A phenylalanine on a loop marks one side of this target's binding site, which runs past a pair of prolines and onto a set of strands. The target is an acetyltransferase (GNAT) domain-containing protein from Bacillaceae.

Target sequence: MIVHLDHTDPGTAAKLLKVQIPAYRMEAELIKFDGIPPLHDTVRTIQGSRESFLGHLENERLLGALAYEQTNDHYVLSRLFVGPAYFRQGVASSLLQFFLNHVVRESKPVTVTTGTANLPAISFYEKWGFTKIKEITVEQGISLTMLQTIH

Starting minibinder, 73 residues: MSEKEEIAESLVEQAKELLEIFKKGGRSPEIYERYNKLKKEAAYYFLFYSSSNKLFSKAEEFGEVIEEIRKLE

Backbone model:
Amino acid sequence: MIVHLDHTDPGTAAKLLKVQIPAYRMEAELIKFDGIPPLHDTVRTIQGSRESFLGHLENERLLGALAYEQTNDHYVLSRLFVGPAYFRQGVASSLLQFFLNHVVRESKPVTVTTGTANLPAISFYEKWGFTKIKEITVEQGISLTMLQTIH
Amino acid sequence: MSEKEEIAESLVEQAKELLEIFKKGGRSPEIYERYNKLKKEAAYYFLFYSSSNKLFSKAEEFGEVIEEIRKLE
């Protein structure tokens, strides 16, 4: 079941962090860099976030989460993470489908950014109707792709 | 102004400081260490924090400054 989470509640922020840290620790090990920013979040940084959070809950267990920001003009998809034990069970798809179909209003655009080399993430977003709109290089060998959909 | 935006601006400012040093011929091992650390820190930062238009714009600005430094190397 996909629900809005009150991330300002410390218990809820702790649940989010318990899923987020393992999800990004696997990525940190793959890229051999412990300094990636999602590993440095705390309960307080989650509670103080300007983002809105959706959670995929089953039997009161949080399987994954989607975070977004909203302006008058558009939405920004800022986080999408799934607990490693729940990979390949459609959790990310369920969160994104709910976001696009039940949260996004008035046909406002949605943007998301990922590393250009992250072909699985790009393919995932393209499957859901996102198209590439801009690519920039941060430094040699590392580029970012911004994707957008109107939903 | 969010904390993420402040960090992004600081990364860009640090790149601009290094660009000025390179323009003046600064090429010490210490300068290259700062440059390499900054590139790594910023690359991983912007891989995870660039989804808003403002953060994406800062990532682009950072990349432009780094490219200018590369031309001076």
């Amino acid at each position: 079941m996909i629900v809005h989470l009150d991330h300002t509640d410390p218990g809820t922020a702790a649940k989010l962090l318990k899923v987020q840290i393992p999800a990004y620790r696997m990525e940190a090990e793959l890229i051999k860099f412990d300094g990636i920013p999602p590993l440095h979040d705390t309960v307080r940084t989650i509670q103080g976030s300007r983002e809105s959070f959706l959670g995929h809950l089953e039997n009161e267990r949080l399987l994954g989460a989607l975070a977004y920001e909203q302006t008058n003009d558009h939405y920004v998809l800022s986080r999408l993470f799934v607990g490693p034990a729940y990979f390949r069970q459609g959790v990310a798809s369920s969160l994104l489908q709910f976001f696009l179909n039940h949260v996004v209003r008035e046909s406002k655009p949605v943007t998301v950014t990922t590393g250009t080399a992250n072909l699985p993430a790009i393919s995932f977003y393209e499957k859901w109707g996102f198209t590439k709109i801009k690519e920039i290089t941060v430094e040699q060998g590392i580029s970012l792709t911004m994707l957008q959909t109107i939903h | 102004m969010s904390e993420k935006e402040e960090i992004a601006e600081s990364l860009v400012e640090q790149a601009k400081e290094l660009l000025e040093i390179f323009k003046k011929g600064g090429r010490s091992p210490e300068i290259y260490e700062r440059y390499n650390k900054l590139k790594k820190e910023a690359a991983y930062y912007f891989l995870f924090y660039s989804s808003s238009n403002k953060l994406f714009s800062k990532a682009e600005e950072f990349g432009e400054v780094i490219e200018e430094i590369r031309k001076l190397e």

Every structure and outcome here is computed, so each verdict rests on a prediction about the interface and not on an assay. Each candidate is built on the template, the best design so far, and its edits are dropped unless it becomes the new template. Edited residues belong to the binder, and the residues they contact belong to the target.

## Candidate 1

Problem: Arginine goes in place of Lys40, lysine in place of Ser50 and tyrosine in place of Phe56. Lys40 touches target Phe33, Ser50's backbone hydrogen-bonds to Thr113, and Phe56 covers Thr113, Lys134, Ile136 and Met146. Is predicted binding tighter or looser?

Solution: Far looser. No reliable bound arrangement emerges, so contacts cannot show which edit is responsible.

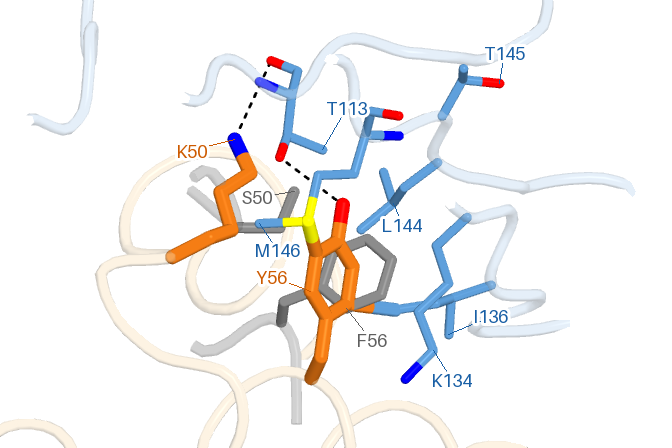
Tyrosine in place of Phe56 and lysine in place of Ser50 (old side chains gray, new orange), with target Thr113, Ile136 and Met146 in blue. The close-ups each come from a single predicted structure, whose polar contacts are dashed; the text counts only contacts that most of the models share.

## Candidate 2

Problem: Ser2 grazes target Arg50, Ala43 touches Ile142, and Tyr44 lies against Ile31 and Phe33. Would threonine in place of Ser2, arginine in place of Ala43 and glycine in place of Tyr44 change binding?

Solution: Yes, predicted binding is stronger, and this becomes the template. Arg43 reaches both Phe33 and Ile142, Gly44 only skims the Phe33 loop, and Thr2 still grazes Arg50. Binder Lys4 gains a salt bridge to Glu69. Redistributing bulk may seat helix 2 better, but no edit is tested alone.

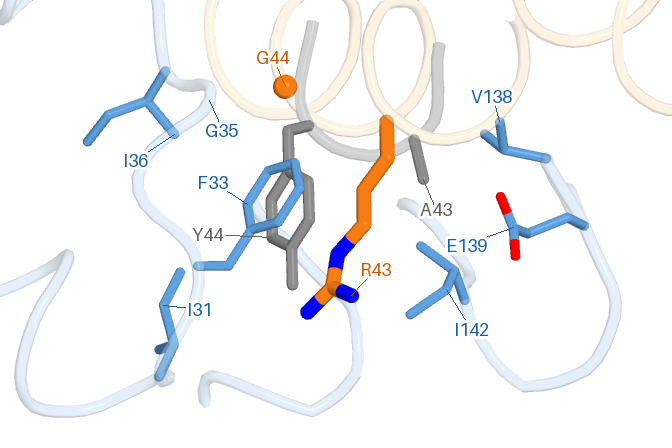
Arginine in place of Ala43 and glycine in place of Tyr44, with target Ile31, Phe33 and Ile142.

## Candidate 3

Problem: Phe62, in helix 3, rests on target Val138. What is the verdict on tyrosine in its place?

Solution: Favorable: predicted binding is stronger, and Tyr62 joins the template. The ring still rests on Val138, so the contacts leave the gain unexplained.

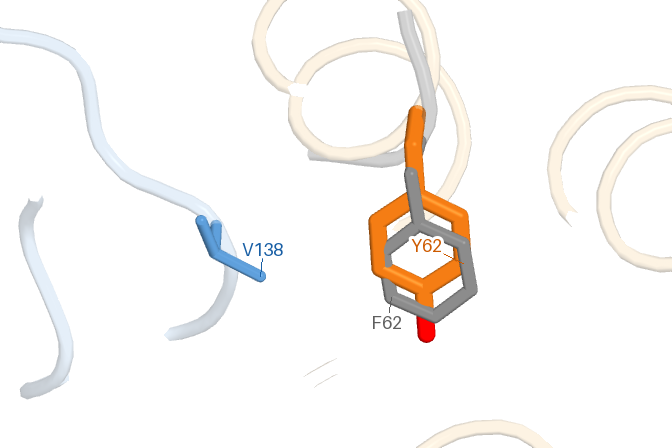
Tyrosine in place of Phe62, with target Val138.

## Candidate 4

Problem: Phe56, in helix 3, covers target Thr113, Lys134, Glu135, Ile136, Leu144 and Met146. How does glutamine in its place affect the favorability of binding?

Solution: It is predicted to go down. Gln56 keeps only Ile136 and Met146, and a flexible, polar amide probably covers this largely nonpolar patch poorly.

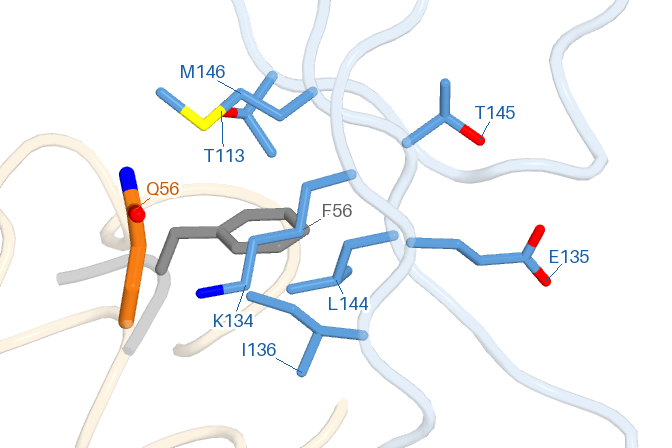
Glutamine in place of Phe56, with target Ile136, Leu144 and Met146.

## Candidate 5

Problem: Loop residue Ser51 hydrogen-bonds to target Thr111 and Thr113 and touches Val112. Suppose lysine takes its place. Is the binder poorer?

Solution: Yes, it is predicted to be poorer. Lys51 keeps the Thr113 bond and meets Ser78 but leaves Thr111 and Val112. A long side chain may keep the loop from nestling against this strand.

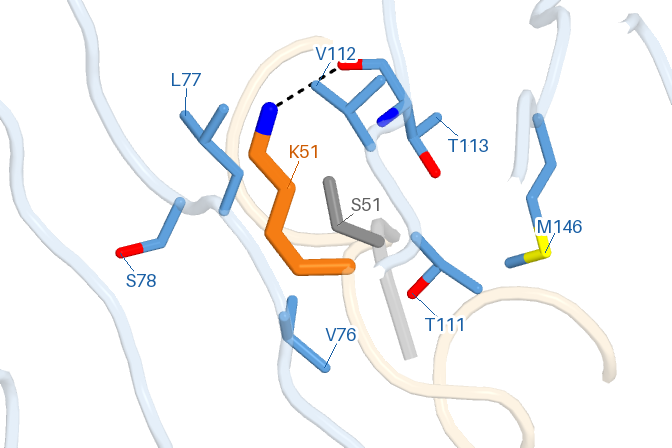
Lysine in place of Ser51, with target Ser78, Thr111 and Thr113.

## Candidate 6

Problem: Ala59, in helix 3, only brushes target Ile136 and Leu144. Does isoleucine in its place tighten or loosen binding?

Solution: Modelled binding is far looser. Ile59 presses on both residues, but binder Phe56 loses Leu144, suggesting that the added bulk crowds existing packing.

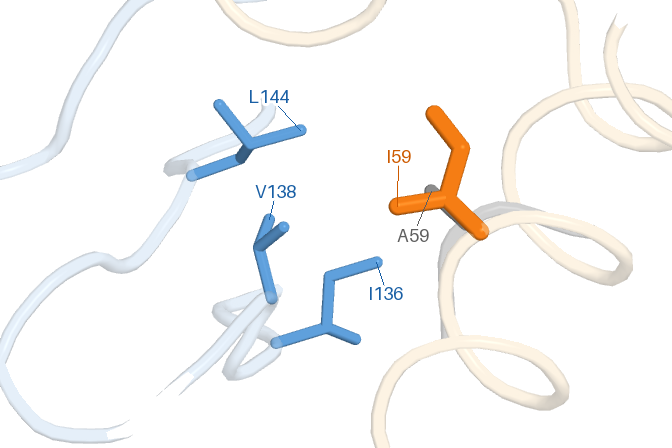
Isoleucine in place of Ala59, with target Ile136 and Leu144.

## Candidate 7

Problem: Lys4 pairs with target Glu69, Tyr49 touches Pro37, and Ser51 holds the Thr113 strand. Would asparagine in place of Lys4, leucine in place of Tyr49 and histidine in place of Ser51 alter binding?

Solution: Yes, it is predicted to be much weaker. Asn4 has no steady partner, His51 shifts to Ser78, and Leu49 keeps Pro37. The lost salt bridge and strand bonds may both contribute.

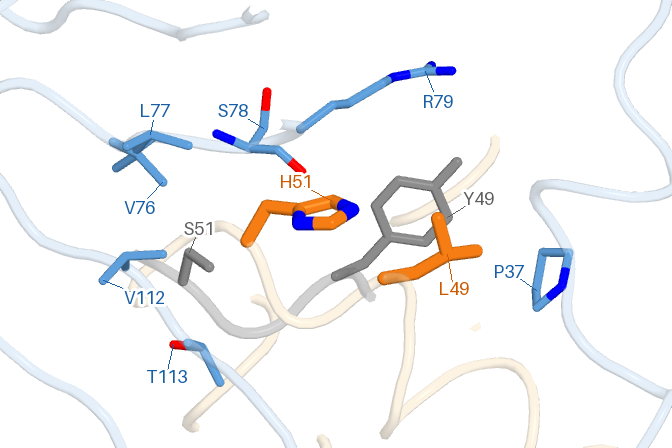
Histidine in place of Ser51 and leucine in place of Tyr49, with target Pro37, Ser78 and Thr113.

## Candidate 8

Problem: Phe48, ending helix 2, sits among target Tyr24, Glu27, Ile36, Pro37 and Pro38. What is the verdict on tryptophan in its place?

Solution: Unfavorable: weaker predicted binding. Trp48 has the same neighbors, so contacts do not explain the loss, though the larger ring may fit less comfortably.

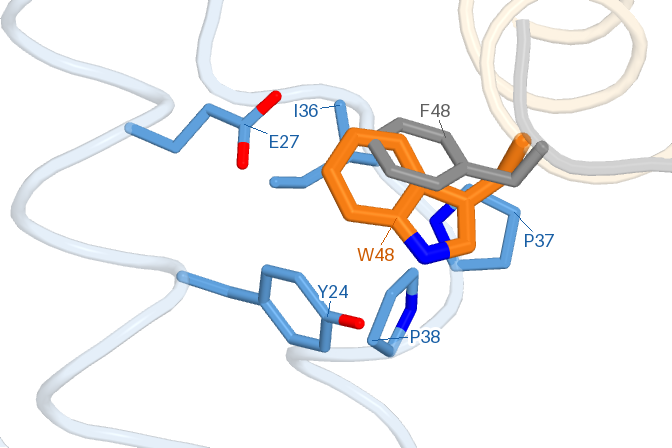
Tryptophan in place of Phe48, with target Tyr24, Pro37 and Pro38.

## Candidate 9

Problem: Lys4 pairs with target Glu69, Phe48 occupies the Tyr24 pocket, and Asn53 grazes Lys134 and Met146. How do arginine in place of Lys4, leucine in place of Phe48 and serine in place of Asn53 affect favorability?

Solution: Computed favorability falls. Arg4 pairs with Asp41 but nears the like-charged Arg79, Leu48 keeps only Tyr24 and Pro37, and Ser53 makes no lasting contact. Repulsion or thinner packing could be responsible.

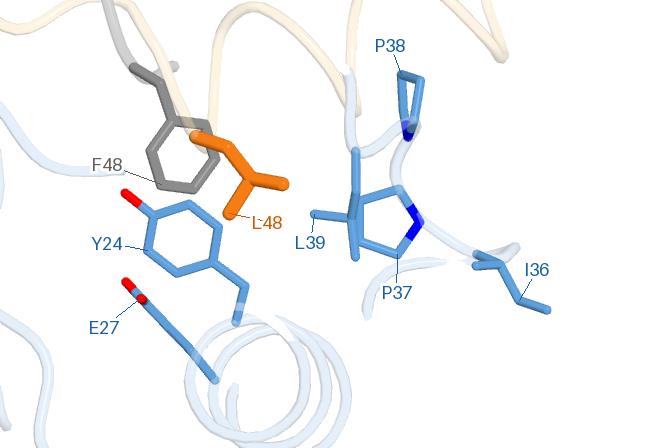
Leucine in place of Phe48, with target Tyr24 and Pro37.

## Candidate 10

Problem: Loop residue Ser52 touches target Val76. Suppose valine takes its place. Is the binder poorer?

Solution: Yes, poorer in the prediction. Val52 still touches Val76, so contacts offer no reason; a branched side chain may suit the loop's shape less well.

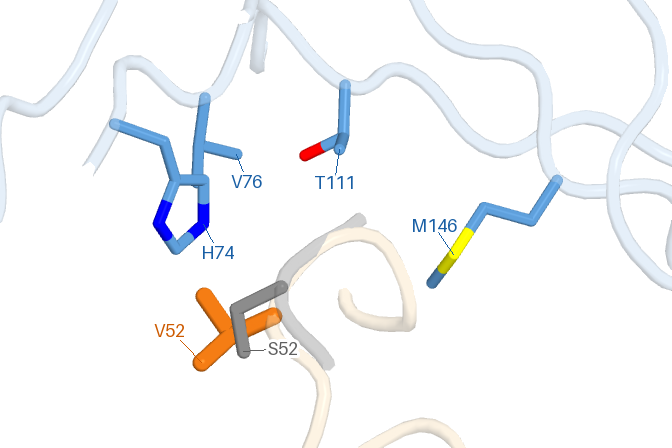
Valine in place of Ser52, with target His74 and Val76.

## Candidate 11

Problem: Lys4 pairs with target Glu69, Arg43 spans Phe33 and Ile142, and Tyr62 rests on Val138. With asparagine in place of Lys4, alanine in place of Arg43 and arginine in place of Tyr62, is binding tighter or looser?

Solution: Far looser, as modelled. Asn4 loses Glu69, and Ala43 keeps only Phe33. Arg62 bonds to Val138's backbone and pairs with Glu139, apparently without making up the losses.

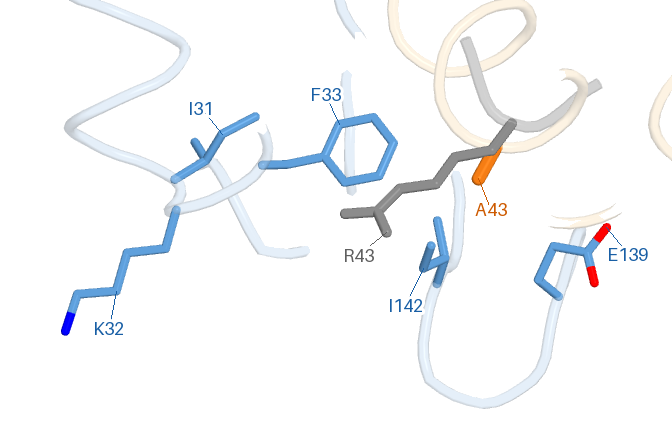
Alanine in place of Arg43, with target Phe33 and Ile142.

## Candidate 12

Problem: Gly63, in helix 3, skims target Thr137 and Val138. Would tyrosine in its place change binding?

Solution: Yes, predicted binding is much weaker. Tyr63 takes over Val138 from binder Tyr62, and binder Phe56 loses Leu144. The helix probably lies too close here to accommodate a ring.

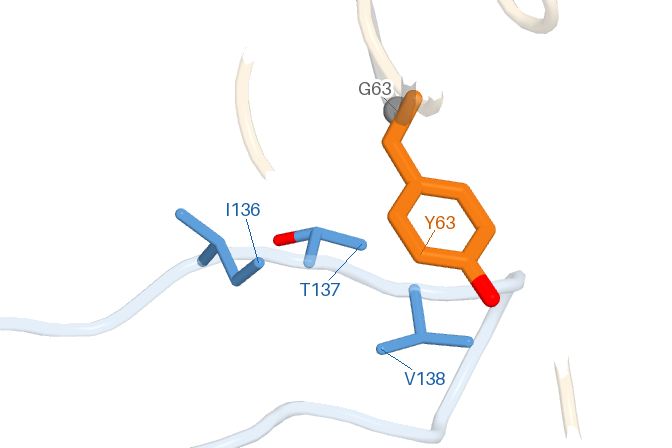
Tyrosine in place of Gly63, with target Thr137 and Val138.

## Candidate 13

Problem: Gly44 skims the target's Phe33 loop, Leu47 touches Leu144, and Tyr49 touches Pro37. What is the verdict on aspartate in place of Gly44, valine in place of Leu47 and phenylalanine in place of Tyr49?

Solution: Unfavorable: far weaker predicted binding. Asp44 meets Phe33, Gly35 and Pro38, Val47 meets Phe33, and Phe49 moves to Tyr24 and Pro38. Binder Ser50 loses its Thr113 bond. A charge against nonpolar groups may be costly, though the edits are not separated.

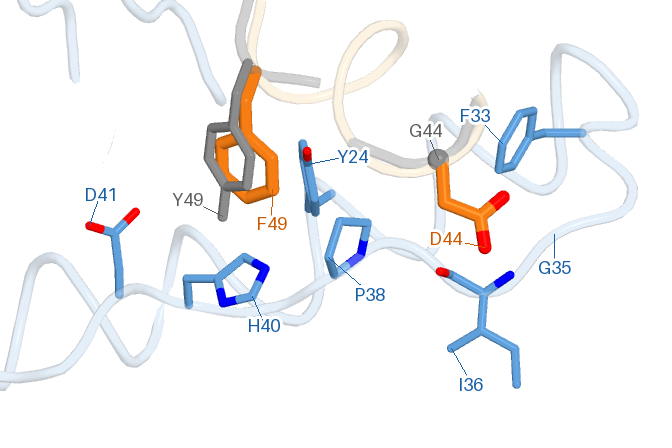
Phenylalanine in place of Tyr49 and aspartate in place of Gly44, with target Tyr24, Phe33 and Pro38 and the old binder overlaid on the new pose.

## Candidate 14

Problem: Asn53, starting helix 3, grazes target Lys134 and Met146. How does tyrosine in its place affect favorability?

Solution: It is predicted to go up, and Tyr53 joins the template. Tyr53 lies against His74, Thr111 and Met146 and hydrogen-bonds to Gln148. A ring with a polar tip seems to suit strand surface that asparagine scarcely reaches.

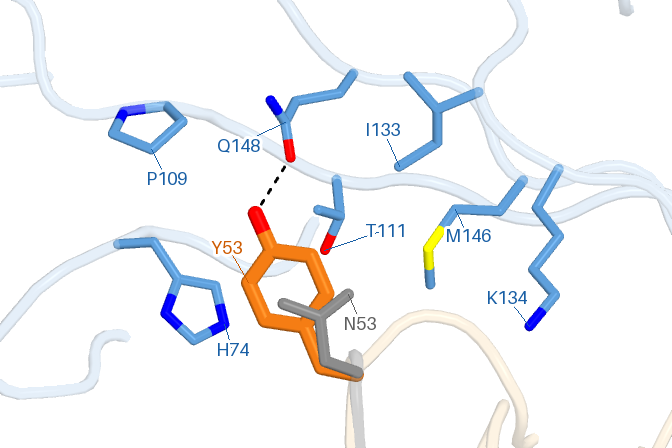
Tyrosine in place of Asn53, with target His74, Thr111, Met146 and Gln148.

## Candidate 15

Problem: Leu47 now touches target Phe33, Phe48 contacts Tyr24, Pro37, Pro38 and Arg79, and Phe56 covers the Ile136 patch. Suppose isoleucine goes in place of Leu47, leucine in place of Phe48 and tyrosine in place of Phe56. Is the binder poorer?

Solution: Yes, it is predicted to be far poorer. The binder shifts and Ile47 adds Gly115, Ile142 and Leu144, but Leu48 keeps only Pro37, and Tyr56 only Ile136 and Met146. These losses plausibly outweigh the gains.

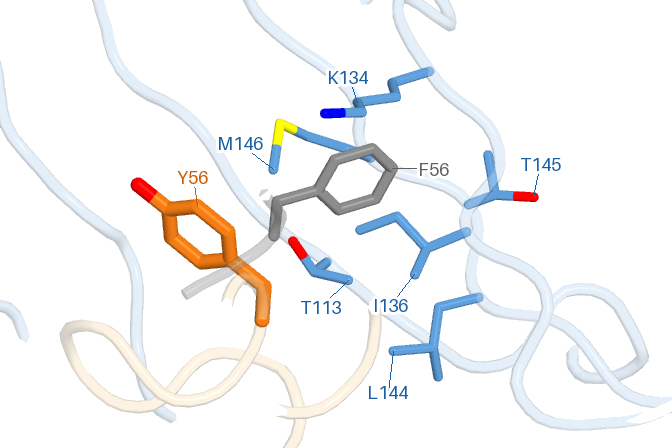
Tyrosine in place of Phe56, with target Ile136, Leu144 and Met146.

## Candidate 16

Problem: Thr2 grazes target Arg50, Phe48 occupies the Tyr24 pocket, and Tyr62 rests on Val138. Do isoleucine in place of Thr2, alanine in place of Phe48 and isoleucine in place of Tyr62 tighten or loosen binding?

Solution: They loosen predicted binding greatly. Ile2 still grazes Arg50, Ala48 reaches only the prolines, and Ile62 loses steady contact. Reduced packing at the latter two sites is the likely cause.

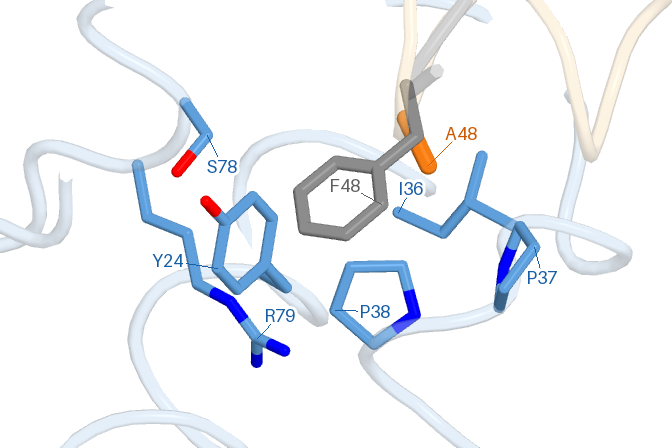
Alanine in place of Phe48, with target Tyr24, Pro37 and Pro38.

## Candidate 17

Problem: Phe48 contacts target Tyr24, Pro37, Pro38 and Arg79. Would isoleucine in its place change binding?

Solution: No, predicted binding is essentially the same, and the template stays. Ile48 keeps Tyr24 and both prolines and trades Arg79 for Ile36, suggesting that nonpolar fit matters more than aromaticity.

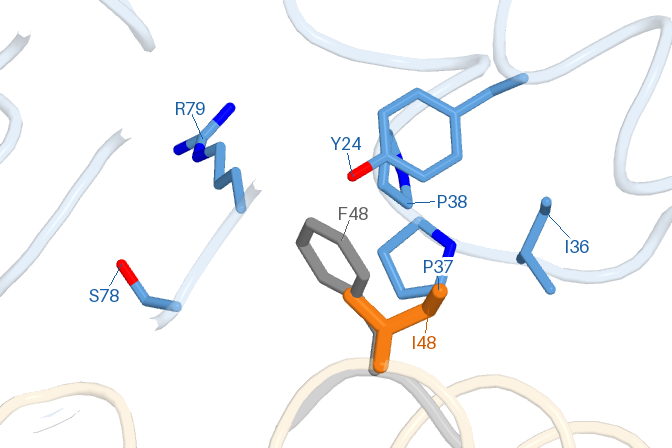
Isoleucine in place of Phe48, with target Tyr24, Ile36 and Pro37.

## Candidate 18

Problem: Phe46, in helix 2, brushes target Val138 and Leu144. What is the verdict on tyrosine in its place?

Solution: Indifferent: no real change is predicted, and Phe46 stays. Tyr46 settles against Val138, a contact that apparently adds little.

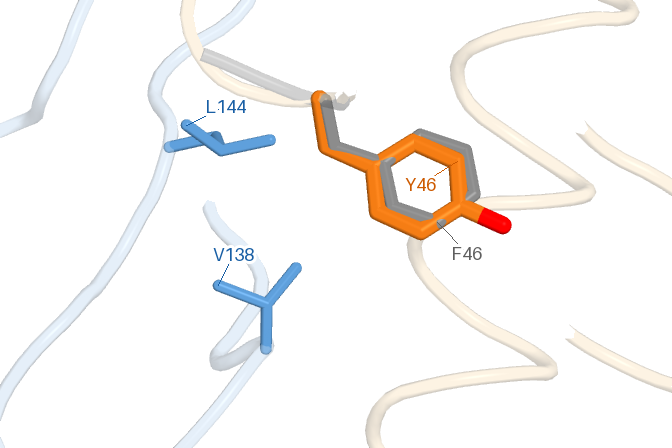
Tyrosine in place of Phe46, with target Val138 and Leu144.

## Candidate 19

Problem: Arg43 spans target Phe33 and Ile142, Tyr49 touches Pro37, and Phe56 covers the Ile136 patch. How do tryptophan in place of Arg43, valine in place of Tyr49 and valine in place of Phe56 affect favorability?

Solution: Computed favorability drops sharply. Trp43 loses Phe33, Val49 keeps Pro37, and Val56 reaches only Ile136 and Met146. The binder's serine loop also sheds contacts, so the cost may be spread across several sites.

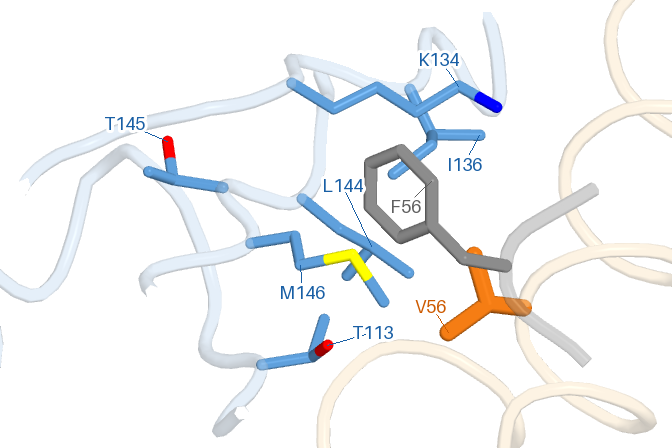
Valine in place of Phe56, with target Thr113, Ile136 and Met146.

## What the target wants

Candidate 14 is the overall best, predicted to bind far better than the start. It carries the new residues Thr2, Arg43, Gly44, Tyr53 and Tyr62.

Final sequence: MTEKEEIAESLVEQAKELLEIFKKGGRSPEIYERYNKLKKEARGYFLFYSSSYKLFSKAEEYGEVIEEIRKLE

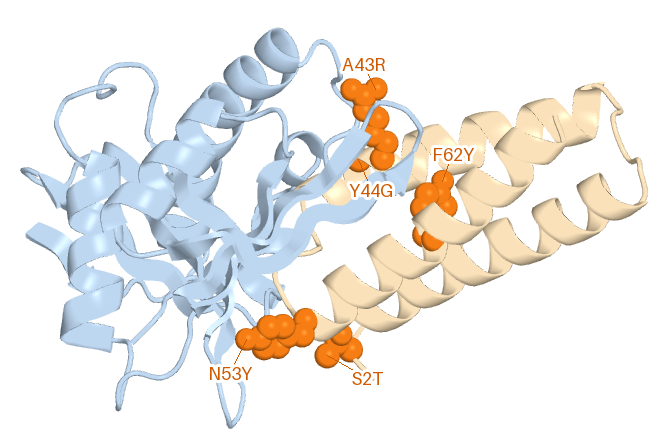
The final complex, with the target pale blue, the binder pale orange and side chains that differ from the start as orange spheres.

The predictions favor aromatic rings on helix 3 facing the target's strands: Phe56 over Ile136, Leu144 and Met146, Tyr53 reaching His74 and Gln148, and Tyr62 on Val138. Every candidate that replaces Phe56 fares worse, although only glutamine is tested alone. Nearby, small binder residues Ala59 and Gly63 are strongly preferred to the bulky alternatives tried.

At binder position 48, the predictions favor a nonpolar side chain that reaches target Tyr24 and both prolines: phenylalanine and isoleucine serve about equally, tryptophan less well. In the loop that hydrogen-bonds to the target's Thr113 strand, they favor serine over lysine at 51 and over valine at 52.

Evidence from combined edits is less certain. It favors binder Arg43 with Gly44 beside target Phe33, and binder Lys4 paired with target Glu69, and it suggests avoiding an acidic side chain against the Phe33 loop.